A phenylalanine on a helix, one turn from a second phenylalanine, was the landmark of this site on the ribonuclease P protein component from Aeromonadales. Beside the pair lay hydrophobic strand residues, bordered by arginines and a lysine. Structures and binding outcomes were all computed, with a model's assessment of the interface standing in for measurement.

Target sequence: MTNNTFPRELRLLNSRDFDQVFKNPVRASAQGMLVLAKNNNLDKPRLGLVISKKVLKRAVWRNRIKRIVRETFRNSQDNLPKADLVFIARPKIGDISNSELSSTLQRLWNHVSRRLDNPQS

Starting nanobody (VHH): QGQLVESGGGLVQPGGSLRLSCADAGSTYIVLTEAWYRQAPGKERELVARILPNDLISYADFVKGRFTISRDNAKSTLYLQMNSLKPEDTAMYYCARLVVVGVPLVTYWGQGTRVTVSA

Modelled complex:
């Protein structure tokens, strides 16, 4: 039975997947957020999340950010490269409205996509 | 900055147990991974165990089943419970953290704690 949650094929599933992204990834940042990305050898993009209690103290805050990040990723997946992406929440993310978060994430997705297509720039 | 301090090493007989600790006082960095490595005399440093995001855990083949990595987030402390120790586990054990520092990713290493397993 499938839940209405983030599906398994869109998630970073094991330690090796995270390790590969963390080795010299392309990066894009904005206030309160960092996206790391690395090309994969799959037919789809995947997403991993790092949302620390040190950054967002309350679980309701973390769950809201997770939902928005996952939603923007799902809606953009046809335009994303075949890459593994890791979203990292950073201090001051709580100062960002939901609409700003969604629009900023689109810019970050586009930025890492351009960097992956042209890694020297 | 993050200064990692290992403790808990020592001399133990084969079959014995040790618990290694690694503390990072005052750290405010976002931690991506935390790991234990070891280096025996004359050998290259090798991964023992690592915690990754979403509580994913990886063990080297040689230690799986005998060692358990864990952490106490409230104390910013990483642990390695080592059971059923063998003479070949004799090595200097280091903790390491991959962290976000502004834009770059940085790995911090401890100075190590010695584990000696001998009859």
């Amino acid at each position: 039975m499938t839940n209405n949650t983030f599906p398994r094929e869109l998630r970073l599933l094991n330690s090796r997947d995270f390790d590969q992204v963390f080795k010299n990834p392309v990066r894009a940042s904005a206030q309160g957020m960092l996206v790391l990305a690395k090309n994969n050898n799959l037919d789809k993009p995947r997403l991993g999340l790092v949302i620390s209690k040190k950054v967002l103290k309350r679980a309701v805050w973390r769950n809201r950010i997770k939902r928005i990040v996952r939603e923007t990723f799902r809606n953009s997946q046809d335009n994303l490269p075949k890459a593994d992406l890791v979203f990292i929440a950073r201090p001051k993310i709580g100062d960002i409205s939901n609409s700003e978060l969604s629009s900023t994430l689109q810019r970050l997705w586009n930025h890492v996509s351009r960097r992956l297509d042209n890694p020297q720039s | 900055q993050g200064q990692l301090v290992e403790s808990g090493g020592g001399l133990v007989q084969p079959g014995g147990s040790l618990r290694l600790s690694c503390a990072d006082a005052g750290s405010t960095y976002i931690v991506l991974t935390e790991a234990w490595y070891r280096q025996a005399p004359g050998k290259e440093r090798e991964l023992v165990a690592r915690i990754l995001p979403n509580d994913l855990i990886s063990y080297a083949d040689f230690v799986k089943g005998r060692f358990t990595i864990s952490r106490d987030n409230a104390k910013s402390t990483l642990y390695l419970q080592m059971n059923s120790l063998k003479p070949e586990d004799t090595a200097m054990y280091y903790c390491a953290r991959l962290v976000v520092v502004g834009v770059p990713l940085v790995t911090y290493w401890g100075q190590g704690t010695r584990v000696t397993v001998s009859a």

Numbering is sequential along each chain and follows no antibody scheme. At the start, the binder's Leu32 and Thr33 (CDR1), Pro53 (CDR2) and Leu98 (CDR3) surrounded that landmark, target Phe22. Binder Leu52, Pro53 and Leu56 covered its neighbour Phe18. This design was the current lead until a variant beat it.

## Round 1: S58H

S58H in CDR2 was predicted to be tolerated, and the lead stayed as it was. Serine and histidine both only grazed target Ser15, so the larger side chain apparently had little to gain or disturb.

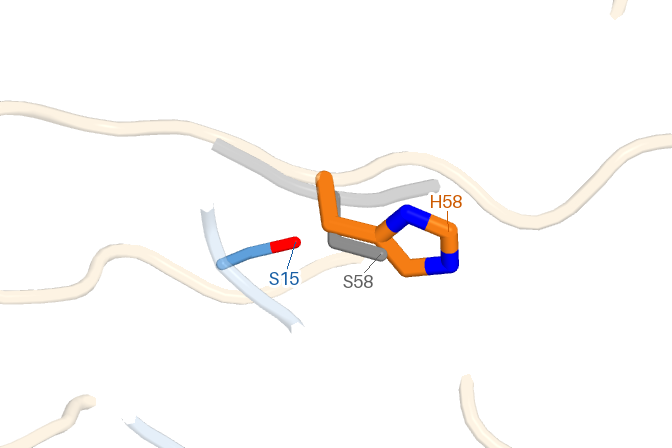
S58H beside target Ser15, with the old side chain in gray, the new one in orange and the target in blue. Dashes in these pictures mark polar contacts in a single prediction; the description keeps to bonds found in a majority of the models.

## Round 2: L105F

L105F in CDR3 gave a poorer predicted binder. The ring lay against target Pro25 and Leu36, as leucine had, but contacts shifted elsewhere: binder Ile30 traded target Val55 for Pro91, and binder Pro53 lost target Phe18. The extra bulk may have nudged the nanobody out of position.

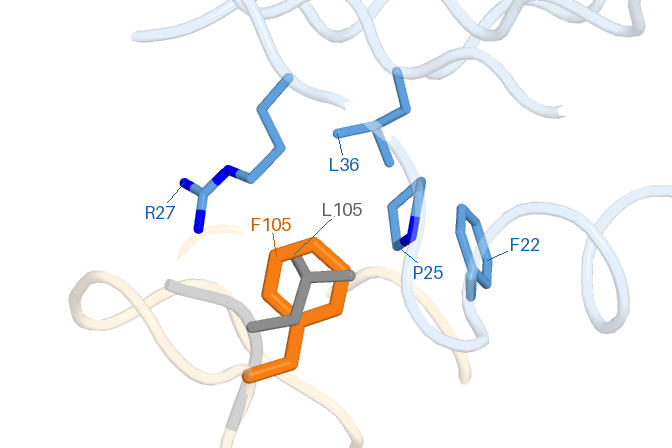
L105F with target Phe22, Pro25, Arg27 and Leu36.

## Round 3: I30Y

With I30Y in CDR1, computed binding went down. Tyrosine kept isoleucine's contact with target Val55 and added Ile88. However, binder Pro53 and Leu56 came away from target Phe18 and Leu13, respectively, which may have outweighed the gain.

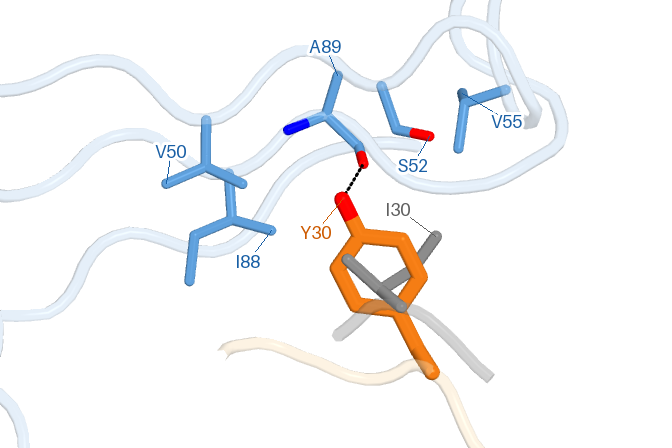
I30Y with target Val50, Ser52, Val55 and Ile88.

## Round 4: L105I

L105I came out behind in the prediction. Isoleucine retained target Leu36 but lost Pro25. It branches closer to the backbone than leucine does, so shape seemed to matter here even at equal size.

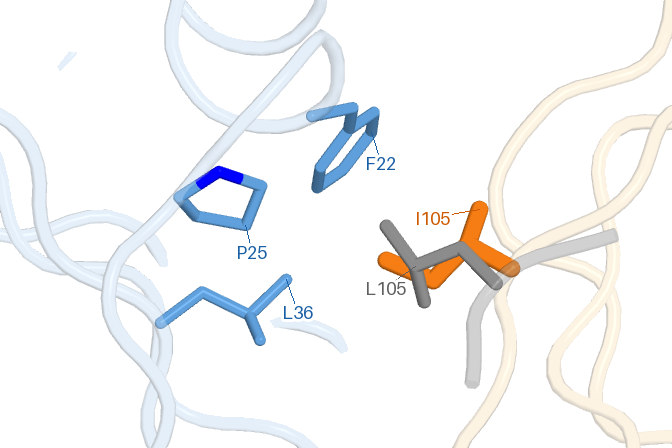
L105I near target Phe22, Pro25 and Leu36.

## Round 5: L98S

L98S in CDR3 was predicted to be severely damaging. Leucine had rested on target Phe22, and with serine the model could not place the nanobody reliably. A small polar side chain probably left the aromatic ring poorly covered.

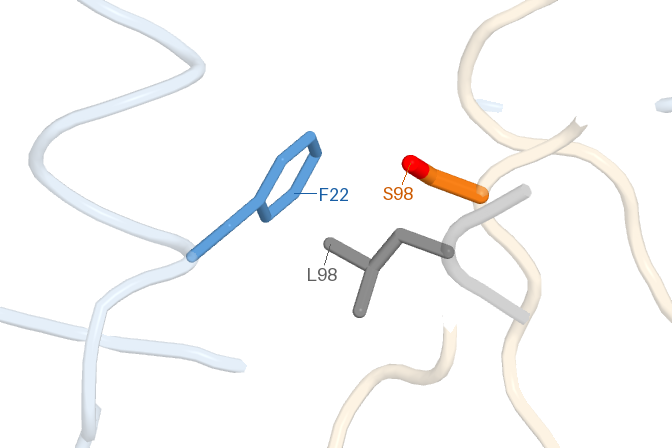
L98S beside target Phe22.

## Round 6: N54F

N54F in CDR2 made the nanobody less likely to bind, by the model. Asparagine had only brushed target Phe18 and Leu49, whereas phenylalanine packed against both. The contacts did not explain the decline.

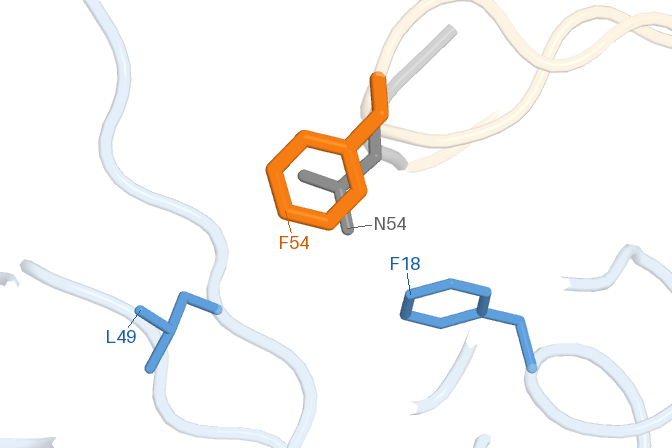
N54F with target Phe18 and Leu49.

## Round 7: S58L and V100S

Together, S58L and V100S came out far behind, and no dependable complex was modelled. Binder Ser58 had skimmed target Ser15, while Val100 in CDR3 had leaned on target Leu34. Losing that hydrophobic contact was a plausible cause, but neither substitution was tested alone.

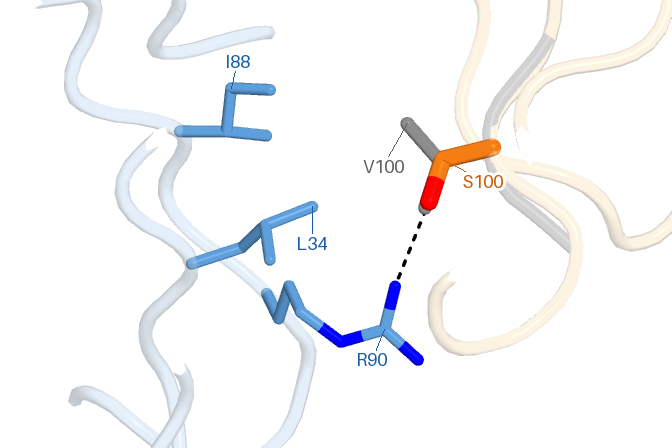
V100S with target Leu34, Ile88 and Arg90.

## Round 8: T33G

Computed binding fell with T33G. Threonine had touched target Phe22, glycine made no lasting contact, and binder Pro53 also lost target Phe18. Removing the side chain may have both thinned the packing and loosened CDR1.

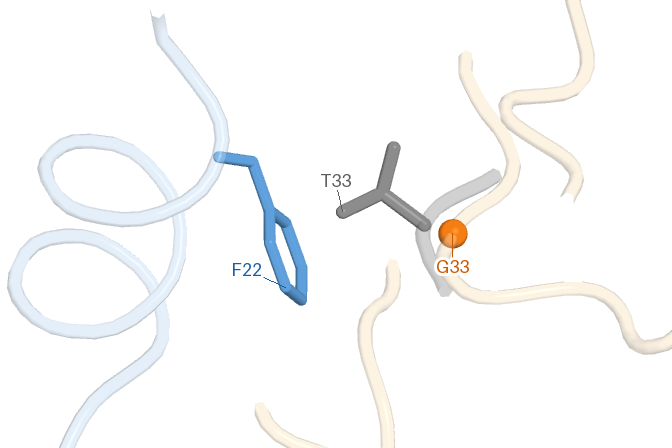
T33G beside target Phe22.

## Round 9: L32Y and L98Y

Combining L32Y and L98Y produced a far poorer predicted binder, with no trustworthy binding arrangement. Both leucines had met target Phe22, and Leu32 also reached target Val50 and Ile88. Two larger, hydroxyl-bearing rings probably overfilled this hydrophobic space, though their separate effects were unknown.

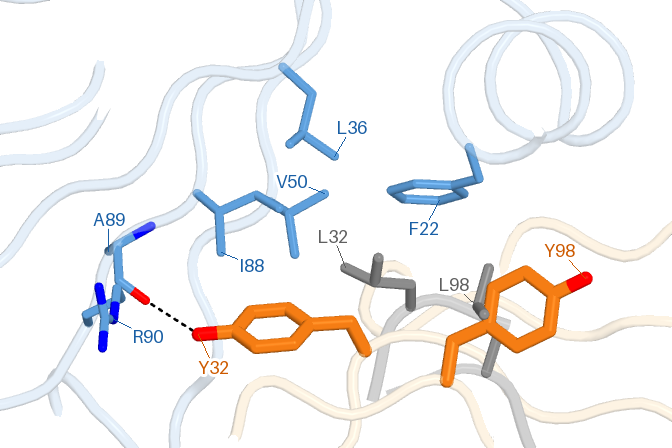
L32Y and L98Y with target Phe22, Leu36, Val50 and Ile88.

## Round 10: T28W

T28W in CDR1 came out ahead in the prediction and became the current lead. Threonine had made no consistent contact, whereas tryptophan lay against target Lys54. A broad aromatic face suits lysine's long side chain, and this apparently outweighed a lost hydrogen bond from the binder's Val103 backbone to target Arg27.

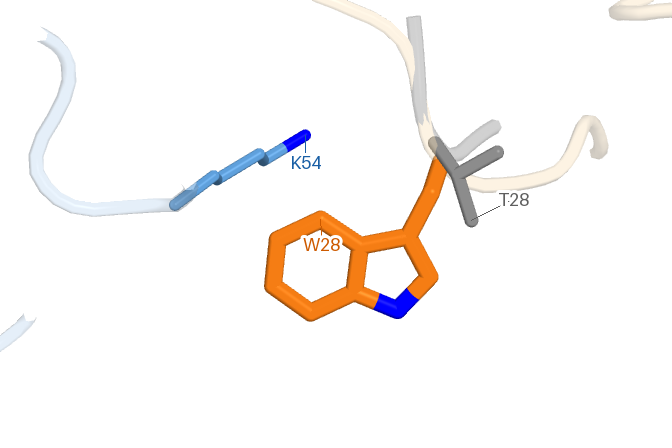
T28W beside target Lys54.

## Round 11: P53F

Adding P53F raised computed binding, so the current lead now carried T28W and P53F. Phenylalanine kept proline's contacts with target Phe18, Phe22 and Val50 and extended to Leu49, probably filling the space between helix and strand more completely. Binder Thr33 lost target Phe22, but binder Tyr29 gained packing against target Lys54 and Val55 and a backbone hydrogen bond to target Ser52.

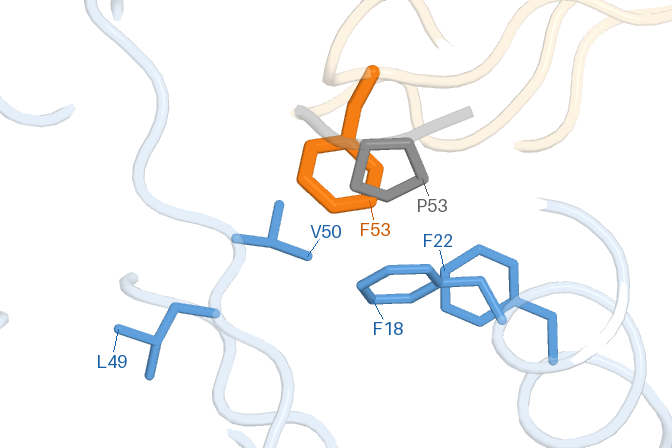
P53F with target Phe18, Phe22, Leu49 and Val50.

## Round 12: W28E and G102Q

W28E with G102Q was predicted to be damaging. In the current lead, the backbones of Trp28 and Gly102 hydrogen-bonded to target Lys54 and Arg90, respectively. Glutamate found no stable partner and glutamine only grazed Arg90. Binder Tyr29 also lost target Ser52, Lys54 and Val55. This round could not separate the two substitutions.

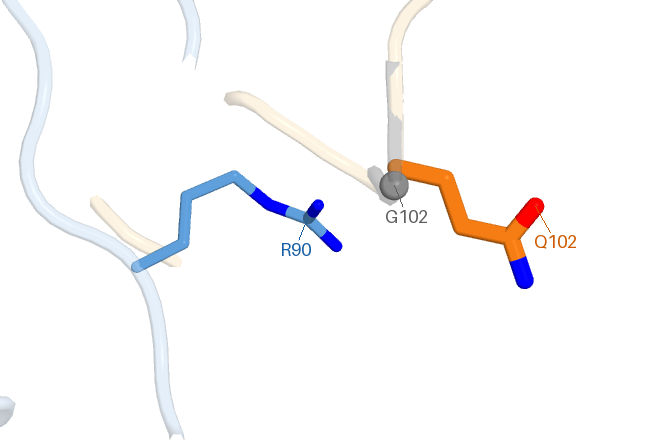
G102Q, one of the paired substitutions, beside target Arg90.

## Round 13: G102Q

G102Q alone also came out behind the current lead. The backbone bond to target Arg90 disappeared again, as did those from CDR1 to target Ser52 and Lys54, although binder Trp28 gained packing. Glycine may have allowed a CDR3 backbone shape that glutamine could not easily adopt.

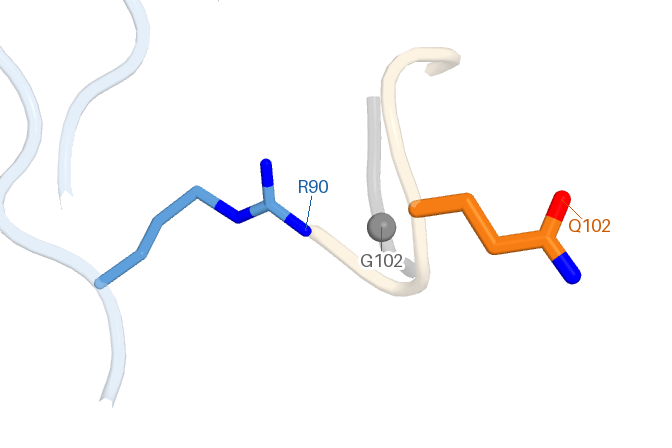
G102Q beside target Arg90.

## Round 14: V103D

V103D in CDR3 left computed binding about level and was not kept. Valine had made only glancing contacts, whereas aspartate formed a hydrogen bond to target Ser29 and a salt bridge with target Arg90. The cost of stripping water from the charged groups may have cancelled the benefit.

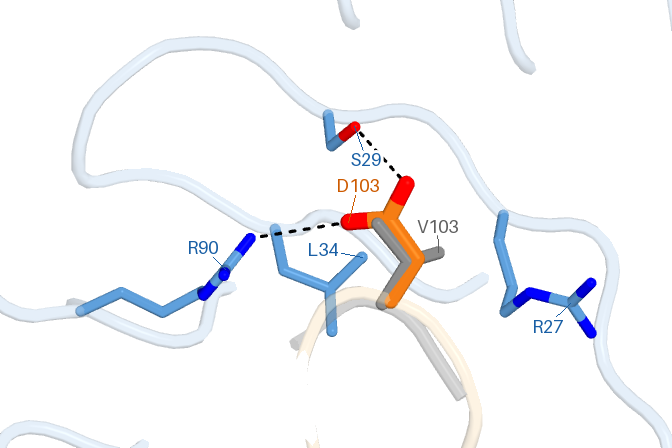
V103D with target Arg27, Ser29, Leu34 and Arg90.

## Round 15: L105V

The L105V variant was less likely to bind, by the model. Leucine now spanned target Phe22 and Leu36, and the shorter valine reached only Leu36. Binder Ser58 also lost a hydrogen bond to target Ser15. Taken with the phenylalanine and isoleucine results, this suggested that leucine's reach and shape fitted particularly well.

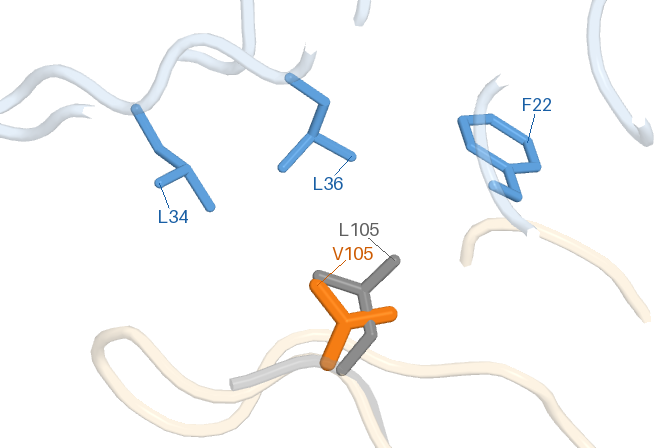
L105V with target Phe22, Leu34 and Leu36.

## Round 16: R50M and V103E

R50M and V103E together were predicted to be tolerated, leaving the current lead unchanged. In CDR2, methionine gave up arginine's salt bridge with target Asp19 but packed against Asp19 and Ser15. Glutamate rested on target Arg27 without forming a salt bridge. New hydrogen bonds from binder Ser58 and Tyr59 to target Arg16 may have helped compensate.

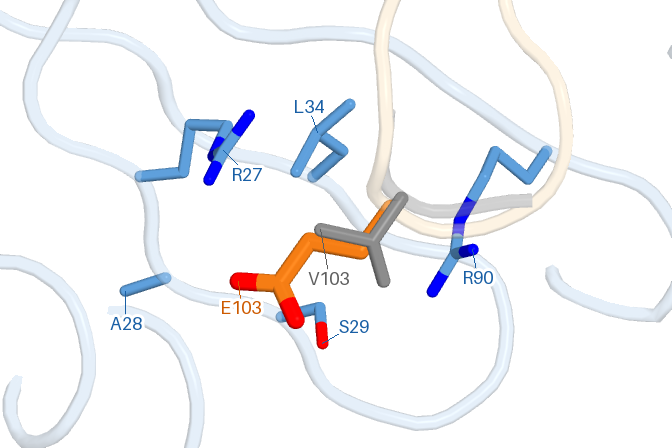
V103E with target Arg27, Ser29, Leu34 and Arg90.

## Round 17: Y29E and P104N

Y29E with P104N gave a better predicted binder, and both joined the current lead. Glutamate kept the backbone bond to target Ser52 but shed tyrosine's packing against target Lys54, Val55 and Pro91. Asparagine hydrogen-bonded to target Arg27, where proline had made no lasting contact. Next to it, binder Val103 regained its backbone bond to Arg27 and settled against target Ser29.

Better anchoring of CDR3, a negative charge near a basic loop, or both could have accounted for the gain.

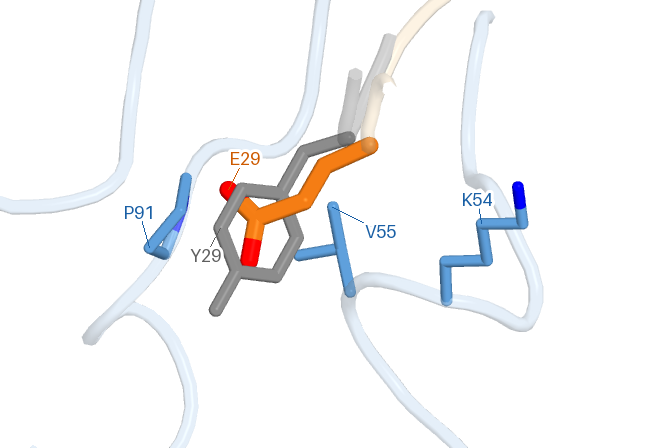
Y29E with target Lys54, Val55 and Pro91.

## Round 18: V100Y

Computed binding dropped sharply with V100Y. Tyrosine pressed against target Leu34 and Ile88, which valine now only brushed. Meanwhile, binder Glu29 lost its bond to target Ser52, and binder Ile30 lost target Val55 and Arg90. The large ring may have wedged CDR1 away from the surface.

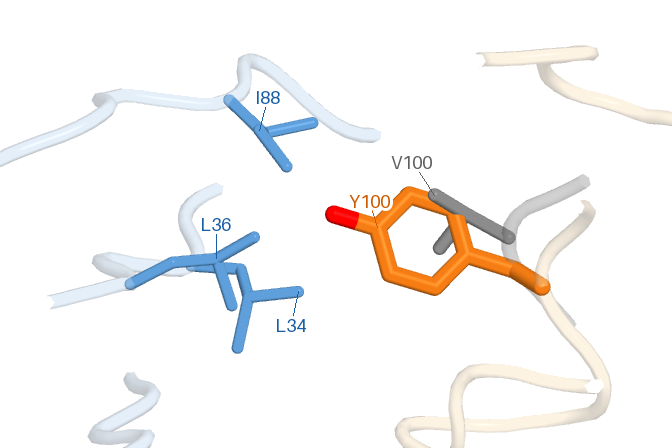
V100Y with target Leu34, Leu36 and Ile88.

## Round 19: N54F and V103Y

N54F plus V103Y came out behind in the prediction. Phenylalanine exchanged asparagine's light touch on target Phe18 for packing against Leu49. Tyrosine kept valine's contacts, added target Leu34 and hydrogen-bonded to the backbone of target Ala30 and Gly32. These contacts did not account for the loss. N54F had been unfavorable alone in an earlier lead, but the contribution of V103Y remained unknown.

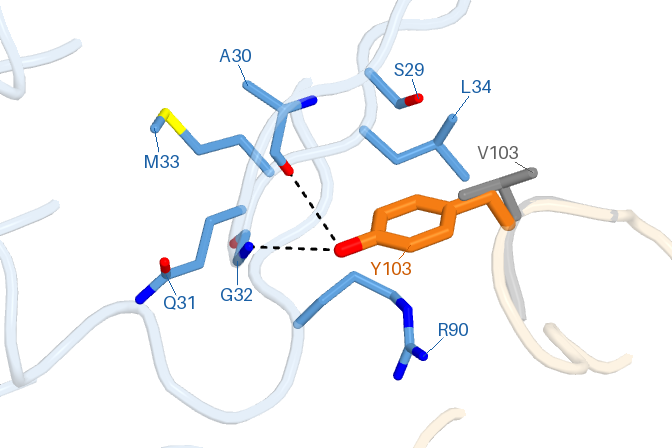
V103Y with target Ser29, Ala30, Gly32, Leu34 and Arg90.

## The final design

The best design overall came from round 17 and carried T28W, Y29E, P53F and P104N. It was a far better predicted binder than the starting nanobody, with a confidently modelled interface.

Final sequence: QGQLVESGGGLVQPGGSLRLSCADAGSWEIVLTEAWYRQAPGKERELVARILFNDLISYADFVKGRFTISRDNAKSTLYLQMNSLKPEDTAMYYCARLVVVGVNLVTYWGQGTRVTVSA

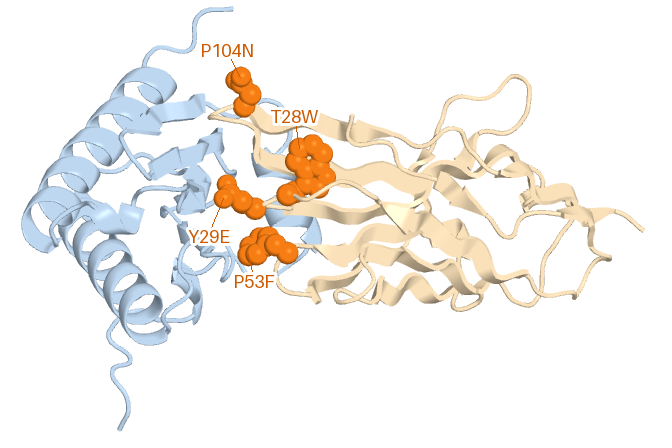
The final complex, with the target in pale blue, the binder in pale orange and the side chains that differ from the start as orange spheres.

## What this target wanted

The predictions favored closely fitted hydrophobic side chains around target Phe18 and Phe22: leucines at binder positions 32, 98 and 105, and phenylalanine at 53. Binder Ile30, Thr33, Asn54 and Val100 each fared better than the variants that replaced them.

At the basic rim, the model preferred binder Trp28 near target Lys54, binder Gly102 with its backbone bonded to target Arg90, and the binder pair Glu29 and Asn104, bonded to target Ser52 and Arg27. Binder position 58 accepted histidine and position 103 accepted an acid, but even a new salt bridge brought no clear predicted gain.

The predictions argued against trimming the residues that covered target Phe22, and against aromatic rings at binder positions 30, 54, 100 and 105, or at 32 and 98 together. Extra local contact often came with losses in another loop, so a substitution had to be judged across the whole interface.